Mutating a Minibinder Against FAD Synthase

The starting design is a 64-residue minibinder with three helices, set against FAD synthase from Pelagibacter. All structures and binding effects described here come from computation rather than measurement.

Target sequence, possibly one domain of the enzyme: MNSILLIGNFDGIHVGHQKLFKLAKRYKKKFKLKIGVITFEPVPKMYFNKKLKNFRIYNLNQKKFLIQKLGVDFIITKKFDKNFSKIKYFSFIRNILYKKLRPKFIFVSNNFRFGNKREGDVKKLIKSEKDFCYKIINPRPLIFKNRIISSTYIRKLLSKGNLNYANKLL

Starting design: DRFERIAERVVRKARREVGLSPSDAIQLYRGYLELLRTGVEPTTLTKKQRRLFERYKKRVLREL

Predicted complex (target, then binder):
């Protein structure tokens, strides 16, 4: 299914995420491919720590709505449960990416981790490009006022009541 | 910017009066900014957030 596939939690759909989606849309036009998103529910950090209340910037329905407005063609919401948390990184690449989805381009952030014990990373994805016929696109993260824009940083701003500053990053 | 100050003041008041999660607070803030800047109400709010948005909307418009 030669597609463009973005993989991540995308909590907040912050400006760093928006940059990644914008680049994916350029690839869609150039290569005439469909754009898909894999995202996770619950967010893996919430799965491992049930005490995280009010952790997410957006709930699942809000996140999916915002992703749809960015012009993606399909969204896969992968349930993050015990069985999925135990899948080895190589099995994720072979069985989910290659056998099921067969993407041509995969867009991830530079700090993306996956697979059991978070052993999968962007380096391992790149190492598998030839074997599984995809290309990784992992642009440099967006920086604002000497900080990498991330959902973690935005959650910190929101916890301190910095609505105006958090909004600038969303 | 005047609209940012209005939205922030109203959301801060709502937080004090009824309590808001960080998520609810930012969603109301962005919703009021959209309303003030464009005249269009937000479409992404949850049922709870929509109720809160409607409850404080008159206050936003009074400060305009």
């Amino acid at each position: 299914m030669n597609s463009i596939l973005l993989i991540g939690n995308f909590d907040g759909i912050h400006v760093g995420h928006q940059k990644l989606f914008k680049l994916a849309k350029r690839y869609k036009k150039k290569f005439k491919l469909k754009i898909g998103v894999i995202t996770f529910e619950p967010v893996p950090k919430m799965y491992f720590n049930k005490k995280l209340k009010n952790f997410r910037i957006y709930n699942l329905n809000q996140k999916k709505f915002l992703i749809q407005k960015l012009g993606v063609d399909f969204i896969i919401t992968k349930k993050f449960d015990k069985n999925f948390s135990k899948i080895k990184y190589f099995s994720f690449i072979r069985n989910i990416l290659y056998k099921k989805l067969r993407p041509k381009f995969i867009f991830v952030s530079n700090n993306f981790r996956f697979g059991n014990k978070r052993e999968g990373d962007v380096k391992k994805l790149i190492k598998s490009e030839k074997d599984f016929c995809y290309k990784i696109i992992n642009p440099r993260p967006l920086i604002f006022k000497n900080r990498i824009i991330s959902s973690t940083y935005i959650r910190k701003l929101l916890s301190k009541g910095n609505l105006n500053y958090a909004n600038k990053l969303l | 910017d005047r609209f940012e100050r209005i939205a922030e003041r109203v959301v801060r008041k709502a937080r004090r009066e009824v309590g808001l999660s960080p998520s609810d607070a930012i969603q109301l803030y962005r919703g009021y900014l959209e309303l003030l800047r464009t005249g269009v109400e937000p479409t992404t709010l949850t049922k709870k957030q929509r109720r809160l948005f409607e409850r404080y909307k008159k206050r936003v418009l009074r400060e305009l």

The binder's second helix makes most of the contact. Its Pro22 and Ile26 rest on target Leu158, Tyr29 lies against target Leu163, and Ser23 and Arg30 form hydrogen bonds with the target's Ile57 backbone and Asn167, respectively. From the first helix, Glu4 reaches target Asn164 and Val11 meets target Leu163. Further along the binder, Thr44, Thr46 and Gln49 gather around target Gln62.

Each mutant is made from, and compared with, the best design so far, called the template.

1. Relative to the template, changing arginine 30 to asparagine makes the design a far poorer predicted binder. Arg30, on the second helix, hydrogen-bonds to target Asn167 and lies against both it and Leu170. The mutant cannot be placed reliably on the target, so its contacts are unknown, but asparagine is probably too short to do the same job.

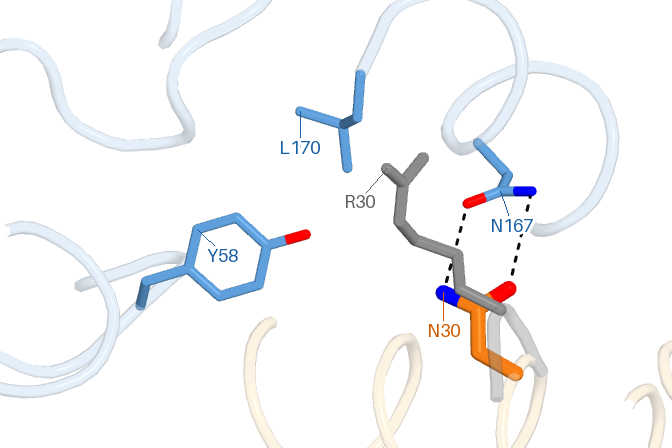
Arginine 30 to asparagine, with the old side chain in gray, the new one in orange, and target Tyr58, Asn167 and Leu170 in blue. Throughout, dashed lines are the polar contacts of just the one model drawn; some don't hold up in repeat predictions, and the text doesn't count them.

2. Mutating isoleucine 26 to proline and glutamine 27 to glutamate is predicted to strongly disfavor complex formation. Ile26 covers target Leu158, Asn167 and Leu170, while Gln27 leans on target Tyr58. No dependable binding arrangement emerges. Proline may disrupt the second helix, though the new negative charge could also contribute.

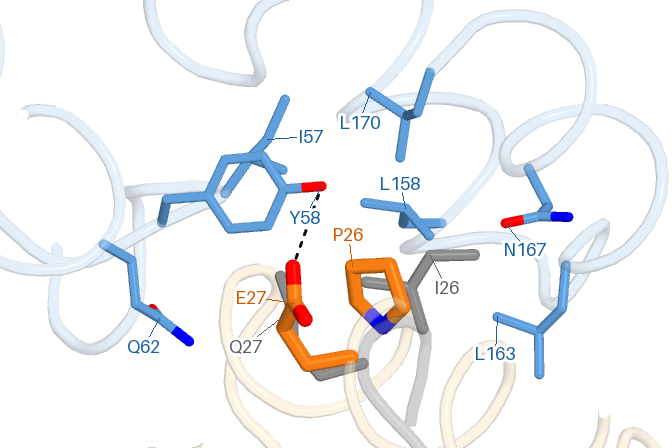
Isoleucine 26 to proline and glutamine 27 to glutamate, near target Tyr58, Leu158 and Leu170.

3. Bearing alanine 25 to serine and isoleucine 26 to leucine, the binder is expected to bind with roughly unchanged strength, so the template stays. Ser25 only grazes the target. Leu26 keeps target Leu158 and Leu170 and trades Asn167 for Tyr58. Elsewhere, binder Glu4 and Glu8 gain contacts while Gln27 and Arg30 lose packing, and these shifts may cancel out.

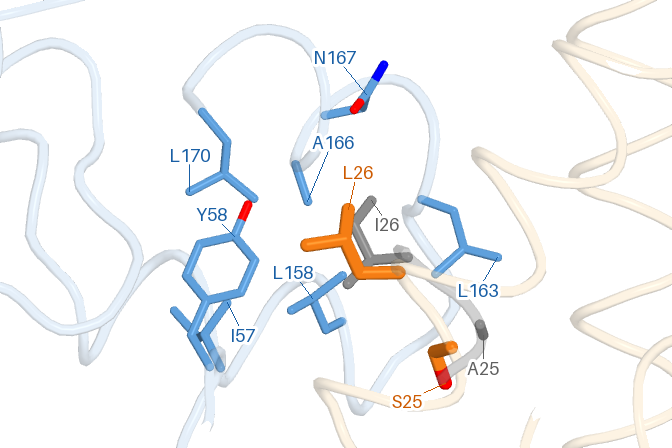
Alanine 25 to serine and isoleucine 26 to leucine, near target Tyr58, Leu158, Leu163 and Leu170.

4. Carrying arginine 15 to valine, serine 23 to alanine, tyrosine 29 to leucine and leucine 33 to phenylalanine, the binder is predicted to attach less firmly. Arg15 and Leu33 only brush the target, but Ser23 and Tyr29 make hydrogen bonds that their replacements' side chains cannot. Those losses are plausible causes, although the mutant's position on the target is uncertain and no mutation can be singled out.

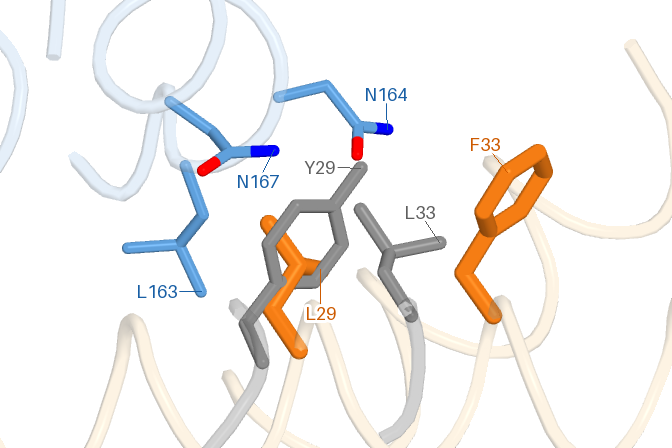
Tyrosine 29 to leucine and leucine 33 to phenylalanine, beside target Leu163, Asn164 and Asn167.

5. After tyrosine 29 is changed to glutamine, the binder shows a large loss in predicted affinity. Tyr29 spreads from the second helix across target Leu163, Asn164 and Asn167, and hydrogen-bonds to Asn164. The mutant yields no trustworthy complex. Glutamine can also form hydrogen bonds, which suggests that the ring's broad surface and reach matter here.

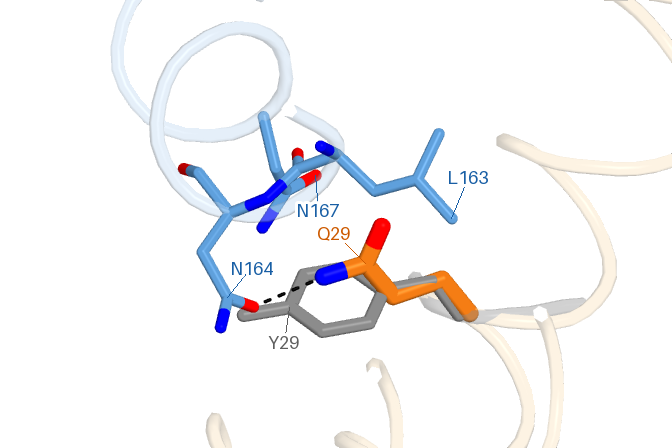
Tyrosine 29 to glutamine, beside target Leu163, Asn164 and Asn167.

6. Changing arginine 12 to lysine and arginine 15 to isoleucine makes a far better predicted binder, which becomes the template. Both sit on the first helix. Lys12 rests on target Gly161, where Arg12 had no lasting contact, and Ile15 skims target Leu158, Ser159 and Gly161. Binder Glu8 gains hydrogen bonds to the backbone of target Leu163 and Asn164, although binder Gln27, Arg30 and Thr44 lose some packing. The pair may let the first helix settle more closely.

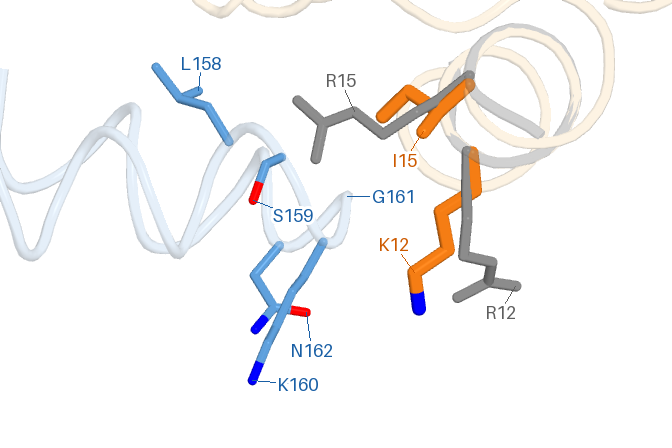
Arginine 12 to lysine and arginine 15 to isoleucine near target Leu158, Ser159 and Gly161, with the old binder overlaid on the new pose.

7. Mutating isoleucine 26 to leucine is predicted to favor complex formation, and it is carried forward. The side chain again exchanges target Asn167 for Tyr58 while holding Leu158 and Leu170. Leucine branches further from the backbone, which may suit this largely hydrophobic patch. Its lack of benefit in mutant 3 could reflect the accompanying Ser25 or the earlier template.

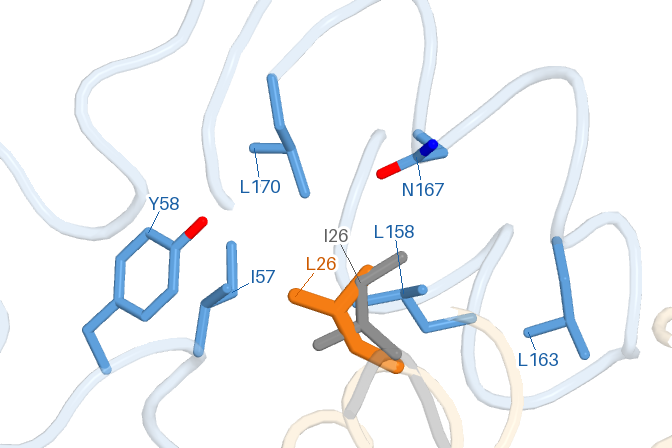
Isoleucine 26 to leucine, among target Tyr58, Leu158, Asn167 and Leu170.

8. With isoleucine 15 to proline and tyrosine 29 to histidine, the binder is expected to bind much less strongly. It finds no reliable position on the target. Proline may distort the first helix, and histidine's smaller, more polar ring may cover target Leu163, Asn164 and Asn167 less well than tyrosine does. Either or both could be responsible.

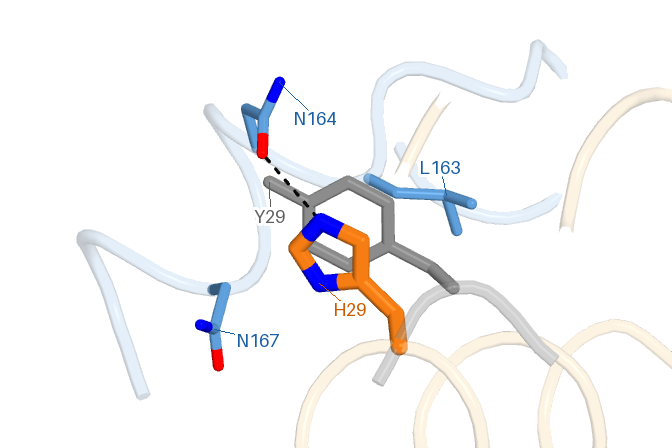
Tyrosine 29 to histidine, beside target Leu163, Asn164 and Asn167.

9. Carrying glutamate 4 to tryptophan and serine 23 to threonine, the binder attaches about as firmly in the model, and neither mutation is kept. Trp4 lies against target Asn164, as Glu4 does. Thr23 hydrogen-bonds to the backbone of target Ile57, a residue that Ser23 only brushes in this template. The extra bulk and the bond bring no evident net benefit.

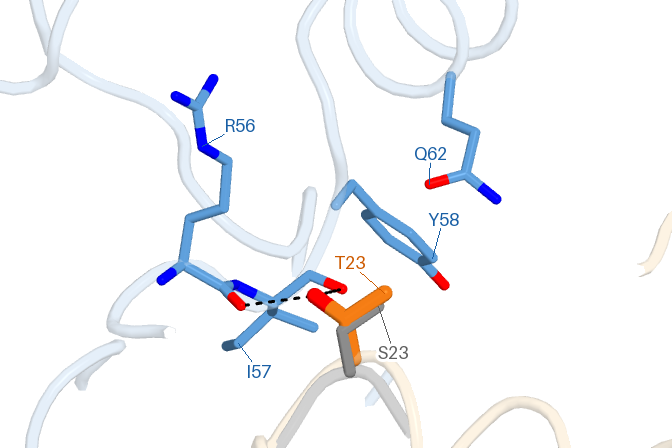
Serine 23 to threonine, near target Arg56, Ile57 and Gln62.

10. After proline 22 to phenylalanine and leucine 35 to tyrosine, predicted affinity falls below the template's. Pro22, at the start of the second helix, touches target Arg155 and Leu158. Phe22 adds target Asn54, Phe55 and Ser159, and its backbone hydrogen-bonds to Asn54, while binder Ser21 loses its contact there. Binder position 35 has no steady contact either way. The wider contacts do not explain the loss, though the ring may be awkward to accommodate.

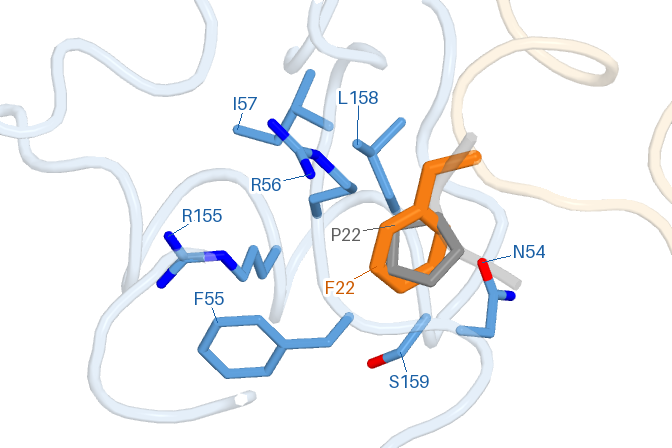
Proline 22 to phenylalanine, among target Asn54, Phe55, Arg155 and Leu158.

11. Together, phenylalanine 3 to tyrosine, proline 22 to valine, valine 40 to glutamate and threonine 44 to aspartate make a better predicted binder, and all four enter the template. Only Val22 contacts the target consistently, keeping target Arg155 and Leu158 and adding Ile57 and Ser159. A compact hydrophobic side chain plausibly fits well here, but its effect cannot be separated from those of the other three.

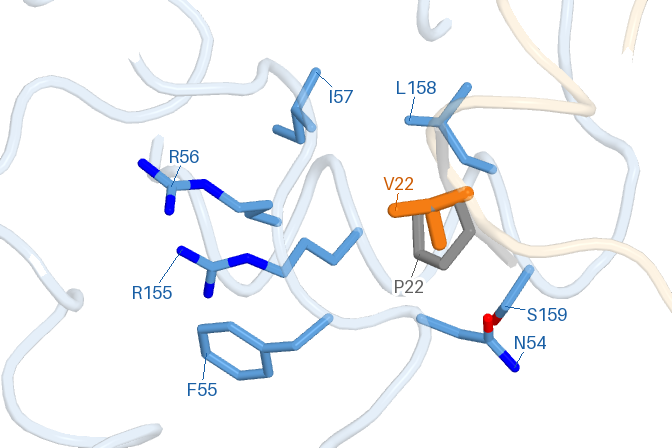
Proline 22 to valine, among target Ile57, Arg155, Leu158 and Ser159.

12. Returning lysine 12 to arginine is predicted to leave complex formation essentially unaffected, so lysine stays. Arg12 still rests on target Gly161 and adds hydrogen bonds to its backbone and to Asn162. Meanwhile, the bond from binder Ser23 to target Ile57, present in this template, disappears. This tolerance suggests that Ile15 mattered more than Lys12 in mutant 6.

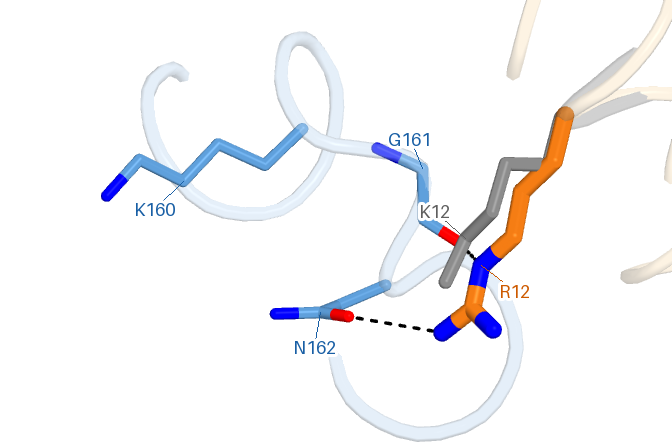
Lysine 12 to arginine, beside target Lys160, Gly161 and Asn162.

13. Bearing serine 21 to alanine, the binder has about the same computed binding strength, and the template is unchanged. This residue, in the loop before the second helix, touches target Asn54 in both forms, so its hydroxyl seems dispensable. Binder Val22 and Ser23 lose their contacts with target Ile57 at no clear cost.

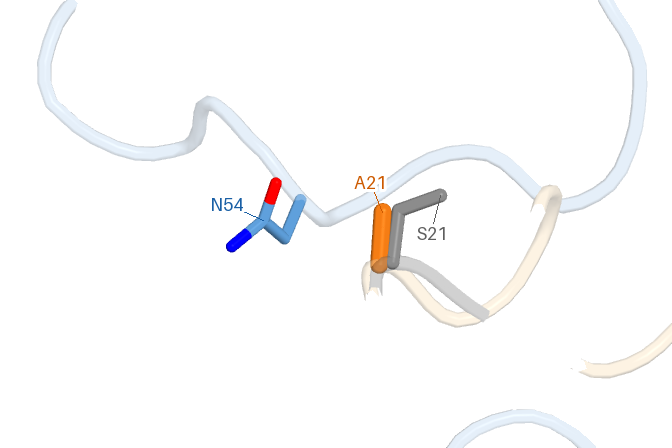
Serine 21 to alanine, beside target Asn54.

14. Carrying lysine 12 to arginine, isoleucine 15 to lysine, valine 18 to phenylalanine and lysine 58 to arginine, the binder is predicted to attach far less firmly. Lys15 hydrogen-bonds to the backbone of target Ser159, but binder Val22 loses target Ile57 and Arg155. Binder positions 18 and 58 make no lasting contact, and Arg12 alone is neutral. Restoring a long, charged side chain at position 15 is a reasonable suspect, though Phe18 could also disturb the binder's fold.

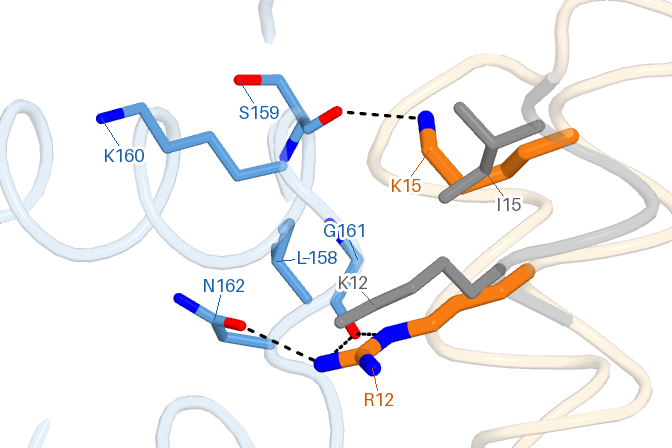
Lysine 12 to arginine and isoleucine 15 to lysine, near target Ser159, Gly161 and Asn162.

15. After valine 22 to proline, alanine 25 to isoleucine, phenylalanine 53 to tyrosine and lysine 58 to arginine, the binder shows a loss in modelled affinity. Pro22 touches target Phe55 and Ile57 but gives up valine's hold on Arg155, Leu158 and Ser159. That may outweigh the closer packing of Ile25 against target Leu158 and Leu163. The two third-helix mutations have no steady contact with the target.

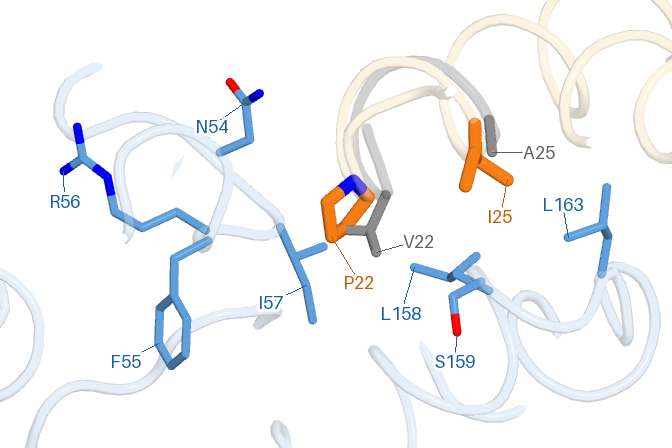
Valine 22 to proline and alanine 25 to isoleucine, near target Phe55, Ile57, Leu158 and Leu163.

16. Relative to the template, lysine 12 to arginine, valine 22 to phenylalanine, alanine 25 to glutamine and leucine 26 to isoleucine make a far poorer predicted binder. Phe22 leaves target Ile57 for Asn54, Phe55 and Arg56, and neighboring binder Ser23 rearranges its hydrogen bonds. Gln25 only grazes the target, and Ile26 keeps leucine's partners. The bulky ring may shift the start of the second helix, with the reversal at position 26 adding to the cost.

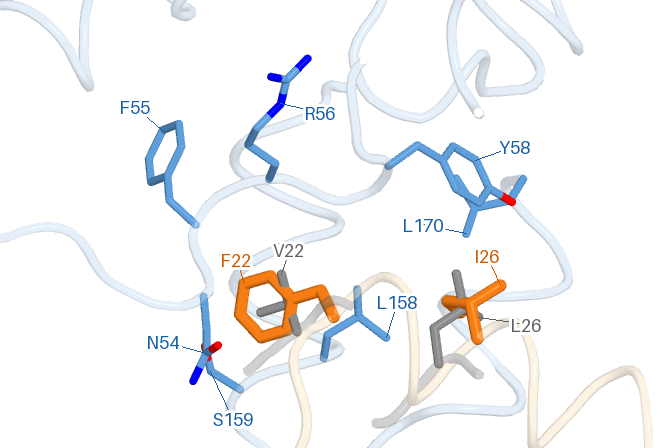
Valine 22 to phenylalanine and leucine 26 to isoleucine, near target Phe55, Tyr58, Leu158 and Leu170.

17. Mutating arginine 30 to threonine is expected to disfavor complex formation. In this template, Arg30 hydrogen-bonds to target Tyr58 and Asn167, whereas Thr30 scarcely reaches Asn167. Binder Val22 and Ser23 also lose their contacts with target Ile57. As with asparagine in mutant 1, a short polar side chain seems unable to span the gap.

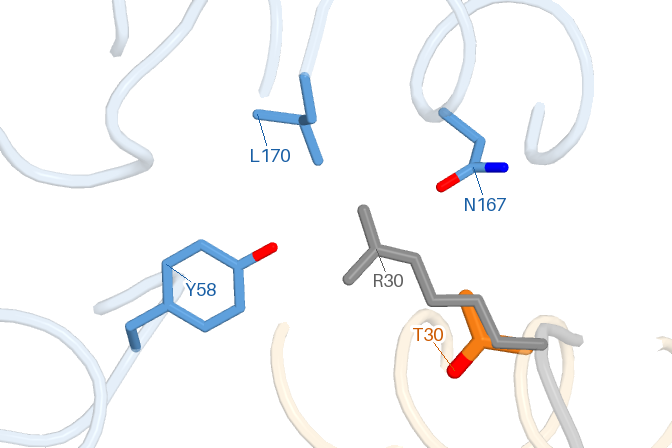
Arginine 30 to threonine, near target Tyr58, Asn167 and Leu170.

18. Bearing lysine 12 to arginine, valine 22 to phenylalanine, leucine 26 to isoleucine and glutamine 27 to histidine, the binder is predicted to bind much less strongly. Phe22 again trades target Ile57 for Asn54 and Phe55. Ile26 swaps target Tyr58 for Asn167, while His27 settles against Tyr58. Phe22 and Ile26, shared with mutant 16, are the likeliest causes, though neither is tested alone on this template.

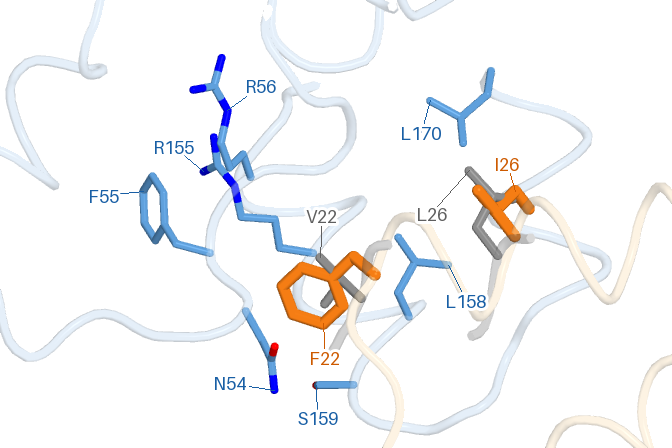
Valine 22 to phenylalanine and leucine 26 to isoleucine, near target Asn54, Phe55, Leu158 and Leu170.

The best design overall is mutant 11, which has a confidently modelled interface and is predicted to bind far better than the starting design. It differs from the start by Tyr3, Lys12, Ile15, Val22, Leu26, Glu40 and Asp44.

Final design: DRYERIAERVVKKAIREVGLSVSDALQLYRGYLELLRTGEEPTDLTKKQRRLFERYKKRVLREL

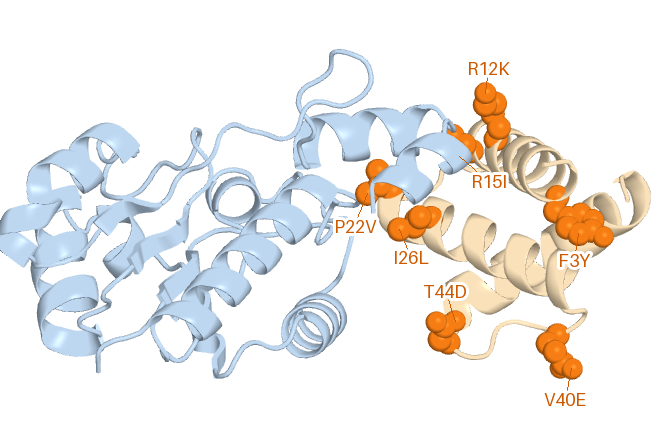
The final complex, with the target in pale blue, the binder in pale orange, and side chains that differ from the start as orange spheres.

Against this target, the predictions favor an interface carried by binder positions 22, 26, 29 and 30 on the second helix. Position 22 appears to suit a compact hydrophobic residue such as valine, between target Ile57 and Leu158. Leucine is preferred at 26, against target Tyr58, Leu158 and Leu170. Tyrosine at 29 both covers target Leu163 and hydrogen-bonds to Asn164, and arginine at 30 has the length to bond with target Tyr58 and Asn167.

The first helix supports this face, with Val11 on target Leu163 and Glu8 bonding to the nearby target backbone. Isoleucine seems preferable to a long, positively charged residue at 15. Position 12 accepts lysine or arginine, and loop position 21 accepts serine or alanine.

The predictions argue against short polar residues at 30 and against giving up the tyrosine at 29. Mutants with several changes also warn against phenylalanine at 22 and proline within the helices at 15 or 26. Extra contacts alone are a poor guide, since several mutants gain hydrogen bonds or packing with no gain in predicted affinity.